Substitutions in a minibinder against a phage head-tail joining protein

The target is a phage head-tail joining protein, or possibly one domain of it.

Target sequence: MAGGRLSDRIRVQRMVREGSTITGWADLELTPGVPLVLWADMNETPGGDTTVGGRQEAARQATIRLRATMPAYQVEASDRIVARGAVWKIRGAPAQSEARADVLVIACEEWVQPPDFGD

Starting binder sequence: SELEELKARLAQIQDEEDRAFFEAYRRAEDGGDEEEEEEEEAKLDKMDKEFMEIYNRIQELLAAQQ

Structure prediction before any mutation:
């Protein structure tokens, strides 16, 4: 796209259950066979030296901004984000931006050792 | 089949819509004017309408298969 910045492509993963049993994580789909495609404005804040002398991991934090439409509203606080080569835990429910009501904001934190990637 | 064609079109619209939105969003941060904002909003509204029409048609076809 000439003349503009590229947005980040993100994937959303949700726990998969069969009956009462969790079987893993899978990419969220709008409907079977149609992937949920989200392009986002993603801003990372370095997690670096927030902990000194301890055992704290340097988990990065990020804010993801999405257009507030039906696809974006499918994202739930218990989901996880795959973006920029990493997996991110969602912190709290997605919320409308204070600056723009047509933007949904997701605060997230890098999951340094995520349990599984979806199949 | 109609279902597969509709699914492909829906995915295409998702990608086009999000790209158009973020282009408009960044121009607004750079001081876009009201006429540009109105045109961009109208374009997105039209794409939203098409998206929902196709999504709803897909849901009808899936329900009919049950």
């Amino acid at each position: 796209m000439a003349g503009g910045r590229l947005s980040d492509r993100i994937r959303v993963q949700r726990m998969v259950r069969e009956g009462s049993t969790i079987t893993g994580w899978a990419d969220l789909e709008l409907t079977p066979g149609v992937p949920l495609v989200l392009w986002a404005d993603m801003n990372e804040t370095p997690g670096g030296d927030t902990t000194v002398g301890g055992r704290q991991e340097a988990a990065r934090q990020a804010t993801i901004r999405l257009r507030a439409t039906m696809p974006a509203y499918q994202v739930e606080a218990s989901d996880r984000i795959v973006a920029r080569g990493a997996v991110w835990k969602i912190r709290g429910a997605p919320a409308q931006s204070e600056a723009r009501a047509d933007v949904l904001v997701i605060a997230c934190e890098e999951w340094v050792q995520p349990p599984d990637f979806g199949d | 089949s109609e279902l597969e064609e509709l699914k492909a079109r829906l995915a295409q619209i998702q990608d086009e819509e999000d790209r158009a939105f973020f282009e408009a969003y960044r121009r607004a941060e750079d001081g876009g004017d009201e006429e540009e904002e109105e045109e961009e909003e109208a374009k997105l509204d039209k794409m939203d309408k098409e998206f929902m029409e196709i999504y709803n048609r897909i849901q009808e076809l899936l329900a009919a298969q049950q």

All structures here are computed, and each effect comes from comparing modelled interfaces, not from measurement.

After Y25S and Y55M, the binder is predicted to lose affinity relative to the parent, the best design so far and here the starting sequence. In the parent, Tyr25 on the binder's first helix lies against target Arg100 and Val103, and Tyr55 on its second helix rests on target Met70. The candidate has no reliable docked position. Removing both rings plausibly costs packing, but their effects cannot be separated.

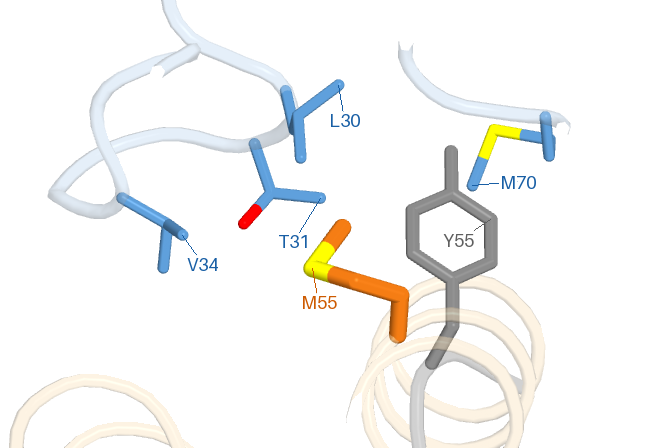
Y55M near target Leu30, Thr31, Val34 and Met70, with the old side chain gray, the new one orange and target residues blue. These views use one predicted model apiece and draw its polar contacts as dashes; a bond that most other predictions lack is treated as absent in the text.

E23D yields a binder predicted to be equivalent to the parent. Neither acid holds a steady target contact from this first-helix position, which probably explains why shortening it matters little. Binder Gln14 loses its hydrogen bond to the backbone of target Val37 at no evident cost. The parent stays.

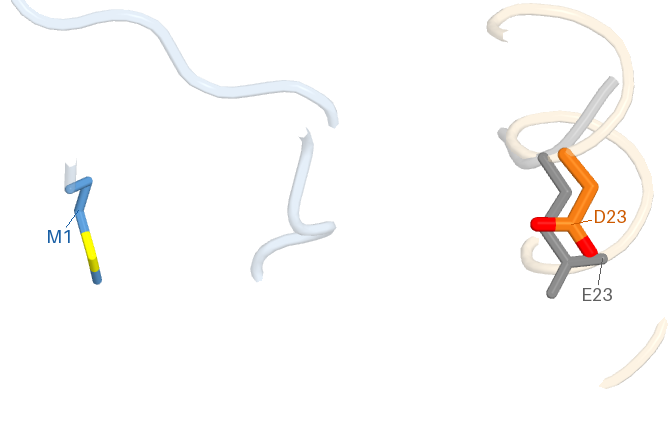
E23D, drawn with target Met1.

The Q59T candidate's predicted affinity stays about level with the parent's. Gln59, on the binder's second helix, hydrogen-bonds to target Thr31; the shorter threonine does not, while binder Leu62 gains packing on target Pro32. The bond seems dispensable, and Q59T is not kept.

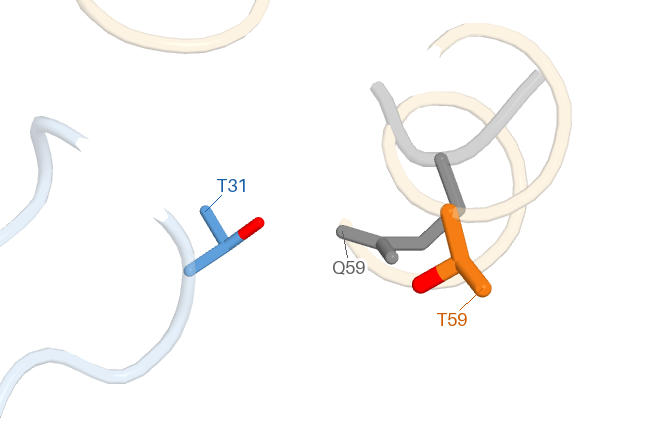
Q59T beside target Thr31.

After D15N, the binder shows predicted parity with the parent. Aspartate and asparagine both pack on target Trp39 and hydrogen-bond to it, so that contact apparently needs no negative charge. Binder Leu62 again reaches target Pro32, and the parent stays.

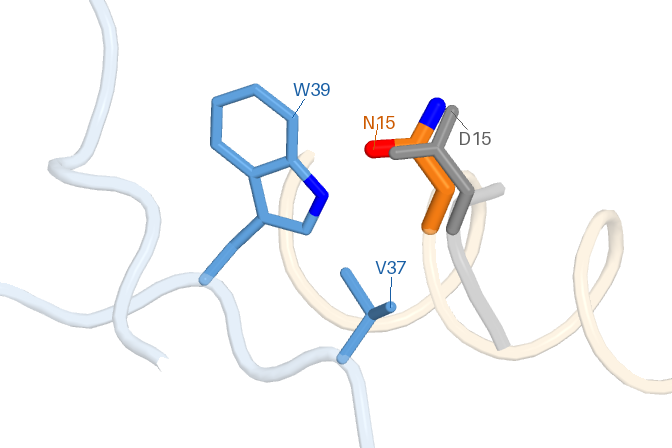
D15N with target Val37 and Trp39.

Q14L with Y55H yields a binder expected to match the parent. Binder Leu14 gives up glutamine's hydrogen bond to the target's Val37 backbone and packs on target Leu38 and Pro71 instead, perhaps an even trade. Binder His55 keeps a ring against target Met70. Neither substitution is carried forward.

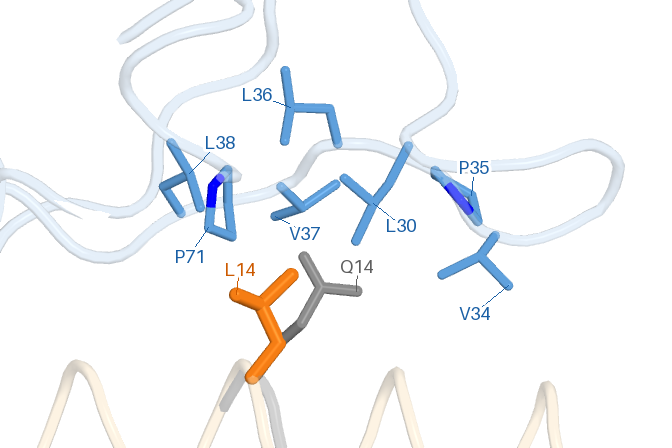
Q14L among target Leu30, Val34, Val37, Leu38 and Pro71.

The modelled affinity of the E17Q and Q59R candidate probably stays level with the parent's. The binder loses both Glu17's salt bridge to target Arg67 and Gln59's hydrogen bond to target Thr31, while its Tyr55 gains packing on target Leu30. Neither polar link seems essential, perhaps because water competes for such partners. The parent stays.

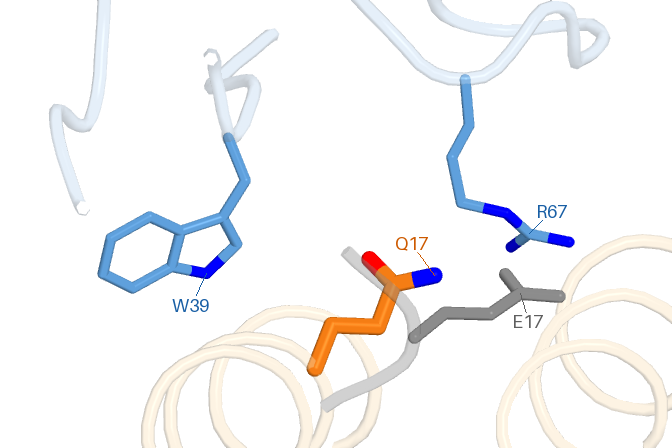
E17Q near target Trp39 and Arg67.

After D18E, predicted affinity is on a par with the parent's. Binder Asp18 packs on target Trp39 and hydrogen-bonds to its backbone. Glutamate, one carbon longer, keeps only the packing, which appears sufficient here. D18E is not kept.

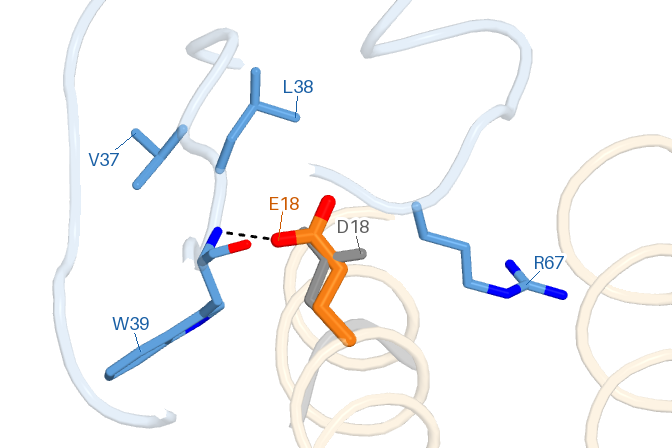
D18E beside target Val37, Leu38, Trp39 and Arg67.

F22Y with E23W yields a binder modelled as equivalent to the parent. Binder Phe22 covers target Trp39, Ala40, Asp41 and Leu66. In the candidate the binder docks differently, its Tyr22 only grazing target Arg5 and its Trp23 finding no steady partner. The contacts do not explain why so much lost packing is tolerated. The parent stays.

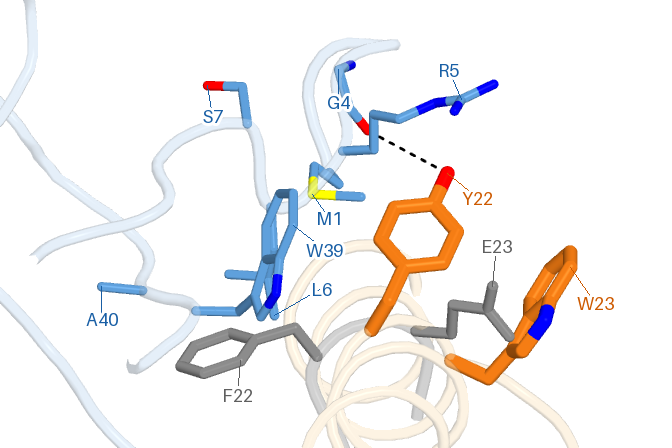
F22Y and E23W with target Arg5, Leu6, Ser7, Trp39 and Ala40.

The E17Q and F22M candidate's predicted affinity stays roughly level with the parent's. The binder repositions, its residue 17 loses the salt bridge to target Arg67, and its Met22 packs only on target Trp39. New packing of binder Phe21 on target Trp39, and of binder Tyr55 on target Leu30, may compensate. Neither substitution is kept.

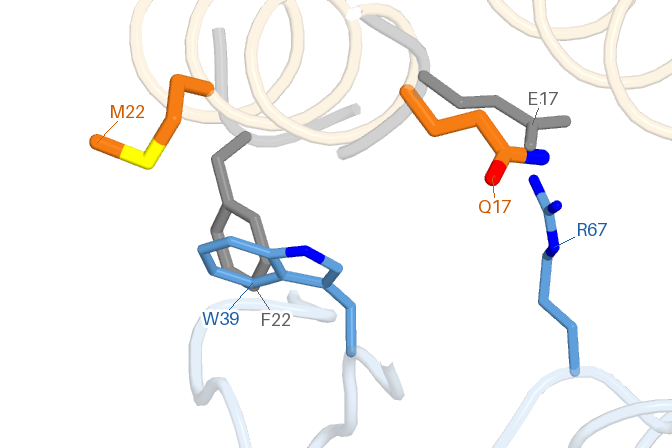
F22M and E17Q near target Trp39 and Arg67, with the old binder laid onto the new pose.

After Q14N and R26Y, the binder shows a large predicted gain in affinity over the parent. Arg26, on the binder's first helix, had placed a positive charge close to target Arg5. Tyrosine removes that clash of charges, packs on target Arg5 and Asp41, and hydrogen-bonds to the latter. Binder Asn14 keeps the bond to the target's Val37 backbone and adds packing on target Leu30. Binder Glu29 also forms a salt bridge with target Arg5, and binder Leu62 meets target Pro32. Relieving the repulsion is a plausible contributor, though neither substitution is tested alone. This candidate becomes the parent.

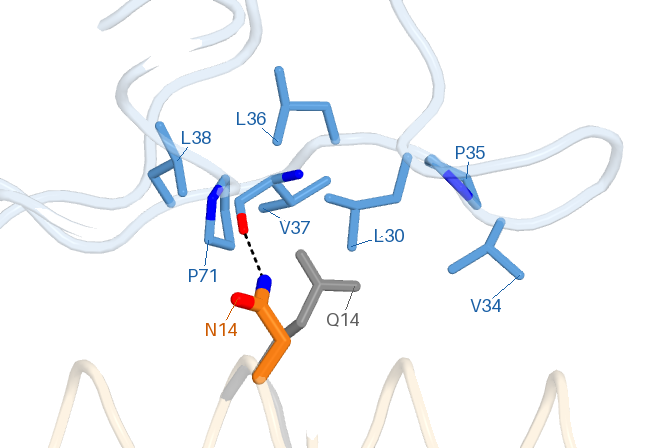
Q14N among target Leu30, Val34, Val37, Leu38 and Pro71.

E29F yields a binder predicted to be as tight as the new parent. Binder Glu29's salt bridge to target Arg5 gives way to a glancing contact from phenylalanine, suggesting that the bridge adds little. E29F is not kept.

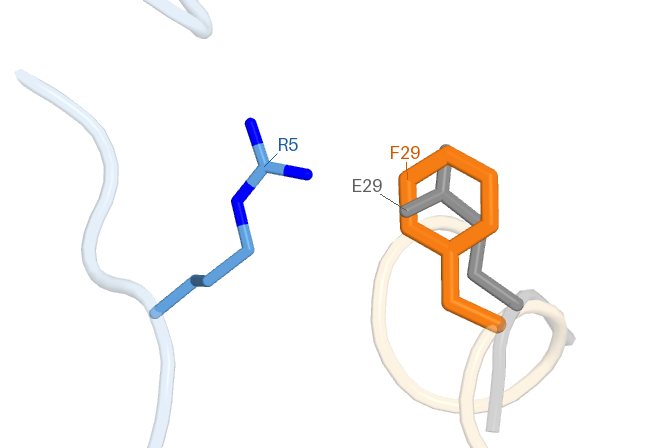
E29F beside target Arg5.

The R19M and Q59F candidate's computed affinity probably stays level with the parent's. Binder Met19 packs on target Trp39 as arginine did, suggesting that the charge is unnecessary, and binder Phe59 loses the bond to target Thr31. Against target Arg67, binder Glu17 gains packing and binder Leu44 loses it. The parent stays.

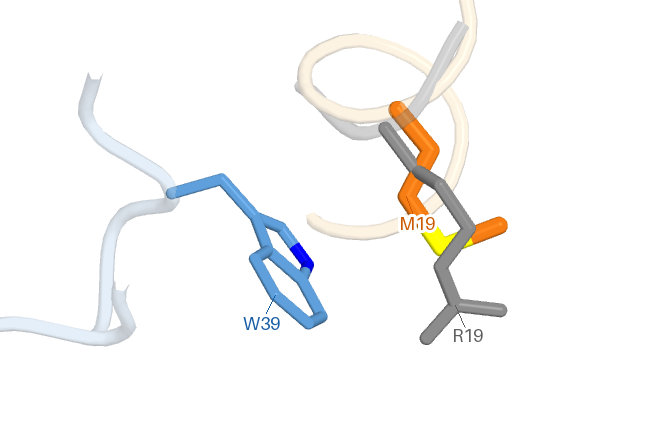
R19M beside target Trp39.

After F21Q, the binder shows a large predicted loss in affinity relative to the parent. Phe21, midway along the binder's first helix, packs on target Arg67, Asp102 and Val103. With glutamine there, no dependable binding arrangement emerges. A flat ring can lie against both arginine and valine, and a flexible polar amide is presumably a poor replacement. Phe21 stays.

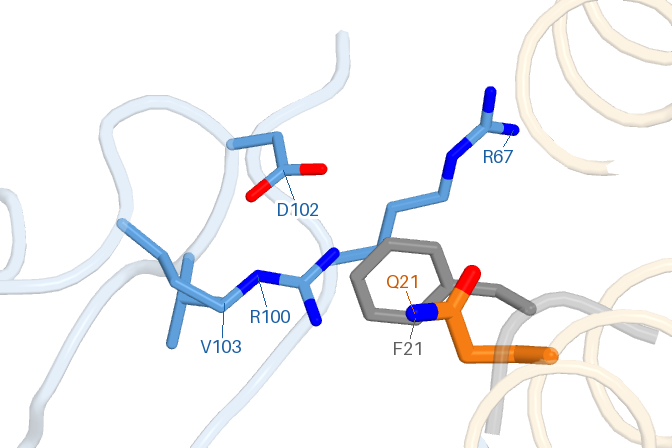
F21Q near target Arg67, Arg100, Asp102 and Val103, with the variant laid onto the earlier design's pose.

D18S yields a binder predicted to be tighter than the parent. Binder Ser18 keeps both of aspartate's contacts, packing on target Trp39 and hydrogen-bonding to its backbone. Binder Phe22 gains packing on target Arg65, while binder Tyr25 loses it on target Val103. A small neutral hydroxyl may be easier to bury against this strand than an acid, which would fit the lack of gain from glutamate. This candidate becomes the parent.

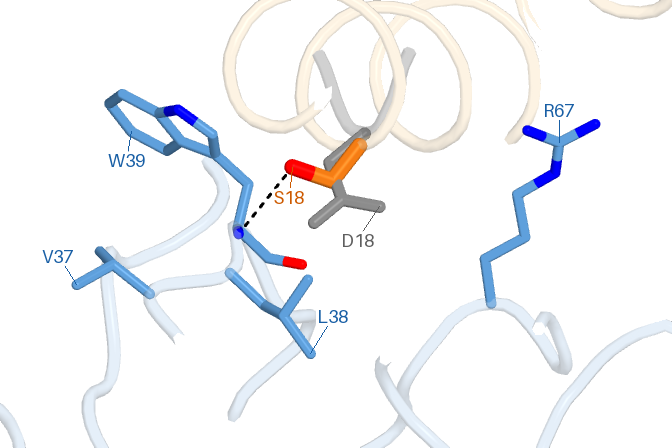
D18S beside target Val37, Leu38, Trp39 and Arg67.

The F21I and D48E candidate's predicted affinity sinks far below the parent's. The binder shifts, and its Ile21 holds no steady contact. On the second helix, binder Glu48 packs on target Thr69 in place of aspartate's salt bridge to target Arg67. Binder Glu17 loses its bridge to that arginine too, binder Phe22 moves against it, and the hydrogen bonds around target Trp39 rearrange. Given F21Q, the missing ring is the likelier cause, though D48E may contribute. Neither is kept.

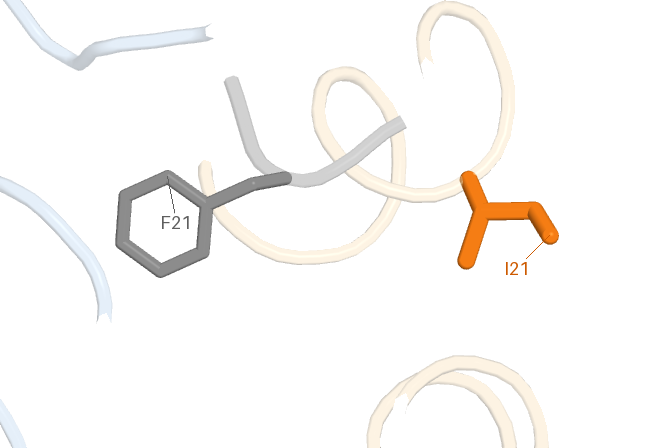
F21I, with the old binder laid onto the new pose and no target residue close enough to draw.

After Y26D and E29Q, the binder shows a large predicted drop in affinity from the parent. Binder Tyr26 by now packs on target Arg5, Leu6, Ser7 and Asp41 and hydrogen-bonds to the last; aspartate touches only Arg5. Binder Gln29 drops the salt bridge to that arginine, and binder Ser18 loses its bond to the target's Trp39 backbone. Since E29F gave up the same bridge harmlessly, losing tyrosine is the probable cause, and avoiding a positive charge at 26 seems insufficient by itself. The parent stays.

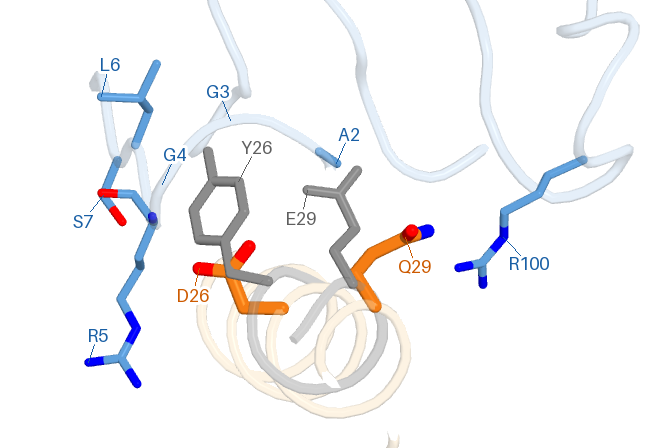
Y26D and E29Q with target Arg5, Leu6, Ser7 and Arg100.

R19H with D48H yields a binder expected to be tighter than the parent. Binder His19 still packs on target Trp39, while binder His48 trades the salt bridge to target Arg67 for packing on target Thr69. Binder Leu10, Glu17 and Ser18 gain packing on target Leu30, Arg67 and Leu38 respectively, and binder Leu44 leaves that arginine. A closer overall fit may explain the gain, but neither histidine can be credited alone. This candidate becomes the parent.

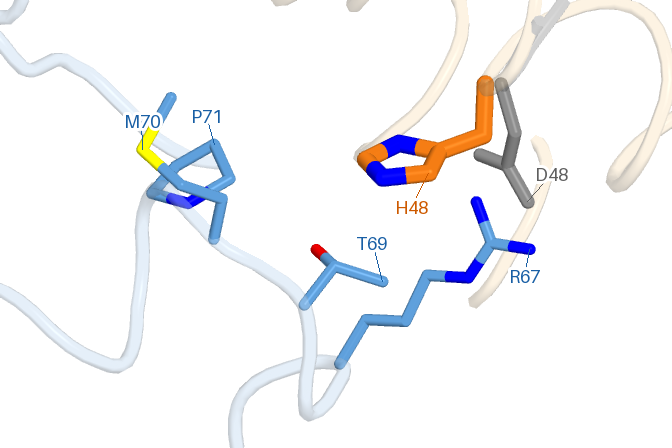
D48H near target Arg67, Thr69, Met70 and Pro71.

The F21L candidate's modelled affinity falls far below the parent's. Binder Leu21 keeps none of the ring's contacts with target Arg67, Asp102 and Val103. The binder settles differently, its His19 and Phe22 reaching target Leu6 while its Glu17 leaves target Arg67 and its Leu10 leaves target Leu30. Hydrophobicity alone seems not to be enough at 21, and the ring's size and flatness probably matter. Phe21 stays.

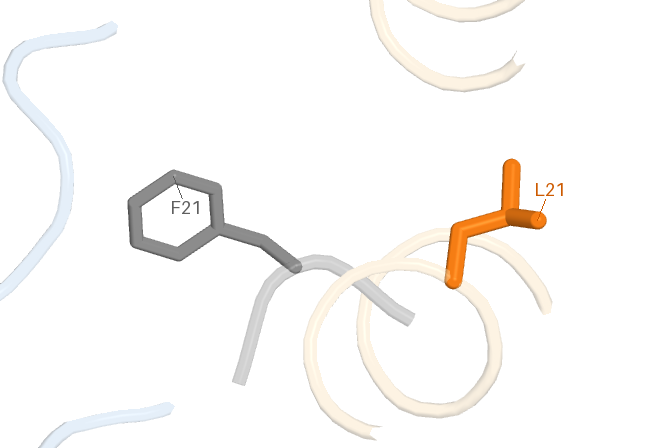
F21L, with the old binder laid onto the new pose and no target residue near enough to show.

After K7S and Y55M, the binder is predicted to lose affinity relative to the parent. Binder Lys7 hydrogen-bonds to the backbone of target Pro32 and packs on target Val34, which the short serine only brushes. Binder Met55 packs on target Thr31 and Met70, and binder Gln59 loses its bond to that threonine. Lost reach at 7 may be responsible, but both candidates containing Y55M fare worse, so methionine is also suspect. Neither is kept.

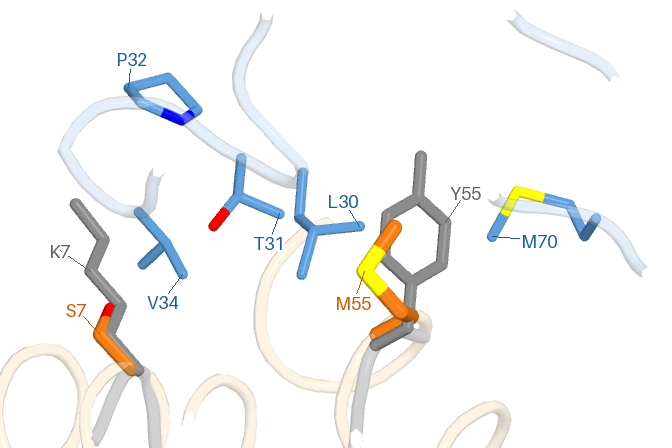
Y55M and K7S with target Leu30, Thr31, Pro32, Val34 and Met70.

The best design overall carries Q14N, D18S, R19H, R26Y and D48H. Its interface is confidently modelled, and it is predicted to bind far more tightly than the starting binder.

Final binder sequence: SELEELKARLAQINDEESHAFFEAYYRAEDGGDEEEEEEEEAKLDKMHKEFMEIYNRIQELLAAQQ

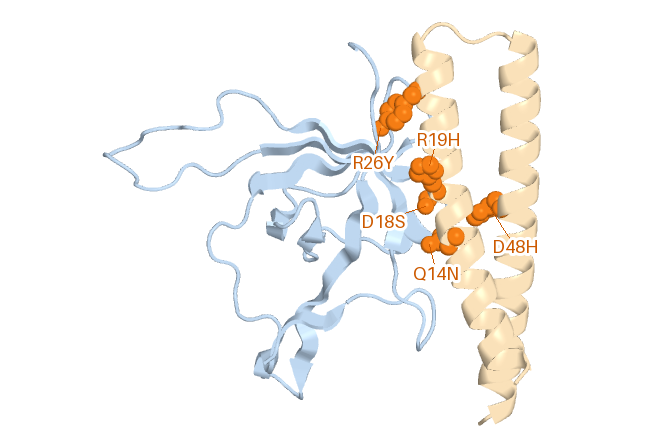
The final complex, with the target pale blue, the binder pale orange and side chains that differ from the start as orange spheres.

The predictions favor an interface carried by aromatic rings on the binder's first helix. The clearest preference is phenylalanine at 21, against target Arg67, Asp102 and Val103; glutamine, leucine and isoleucine are all to be avoided there. Tyrosine is favored at 26, where it covers the target's Arg5 loop and bonds to target Asp41, and the designs with arginine or aspartate there fare much worse. Binder Phe22 packs broadly but tolerates replacement, with a change in docking.

Along the target's Val37 to Trp39 strand, the models favor short, neutral hydrogen-bonding side chains: serine at binder position 18 and, less certainly, asparagine at 14. Histidines at binder positions 19 and 48, on target Trp39 and Thr69, are supported only as a pair. Binder Lys7, Tyr25 and a ring at 55 are worth keeping, although that evidence also comes from paired substitutions. Binder position 23 appears free to vary, and the polar links from 17, 29 and 59 can each be lost with little predicted cost, so they should not be pursued at the expense of ring packing.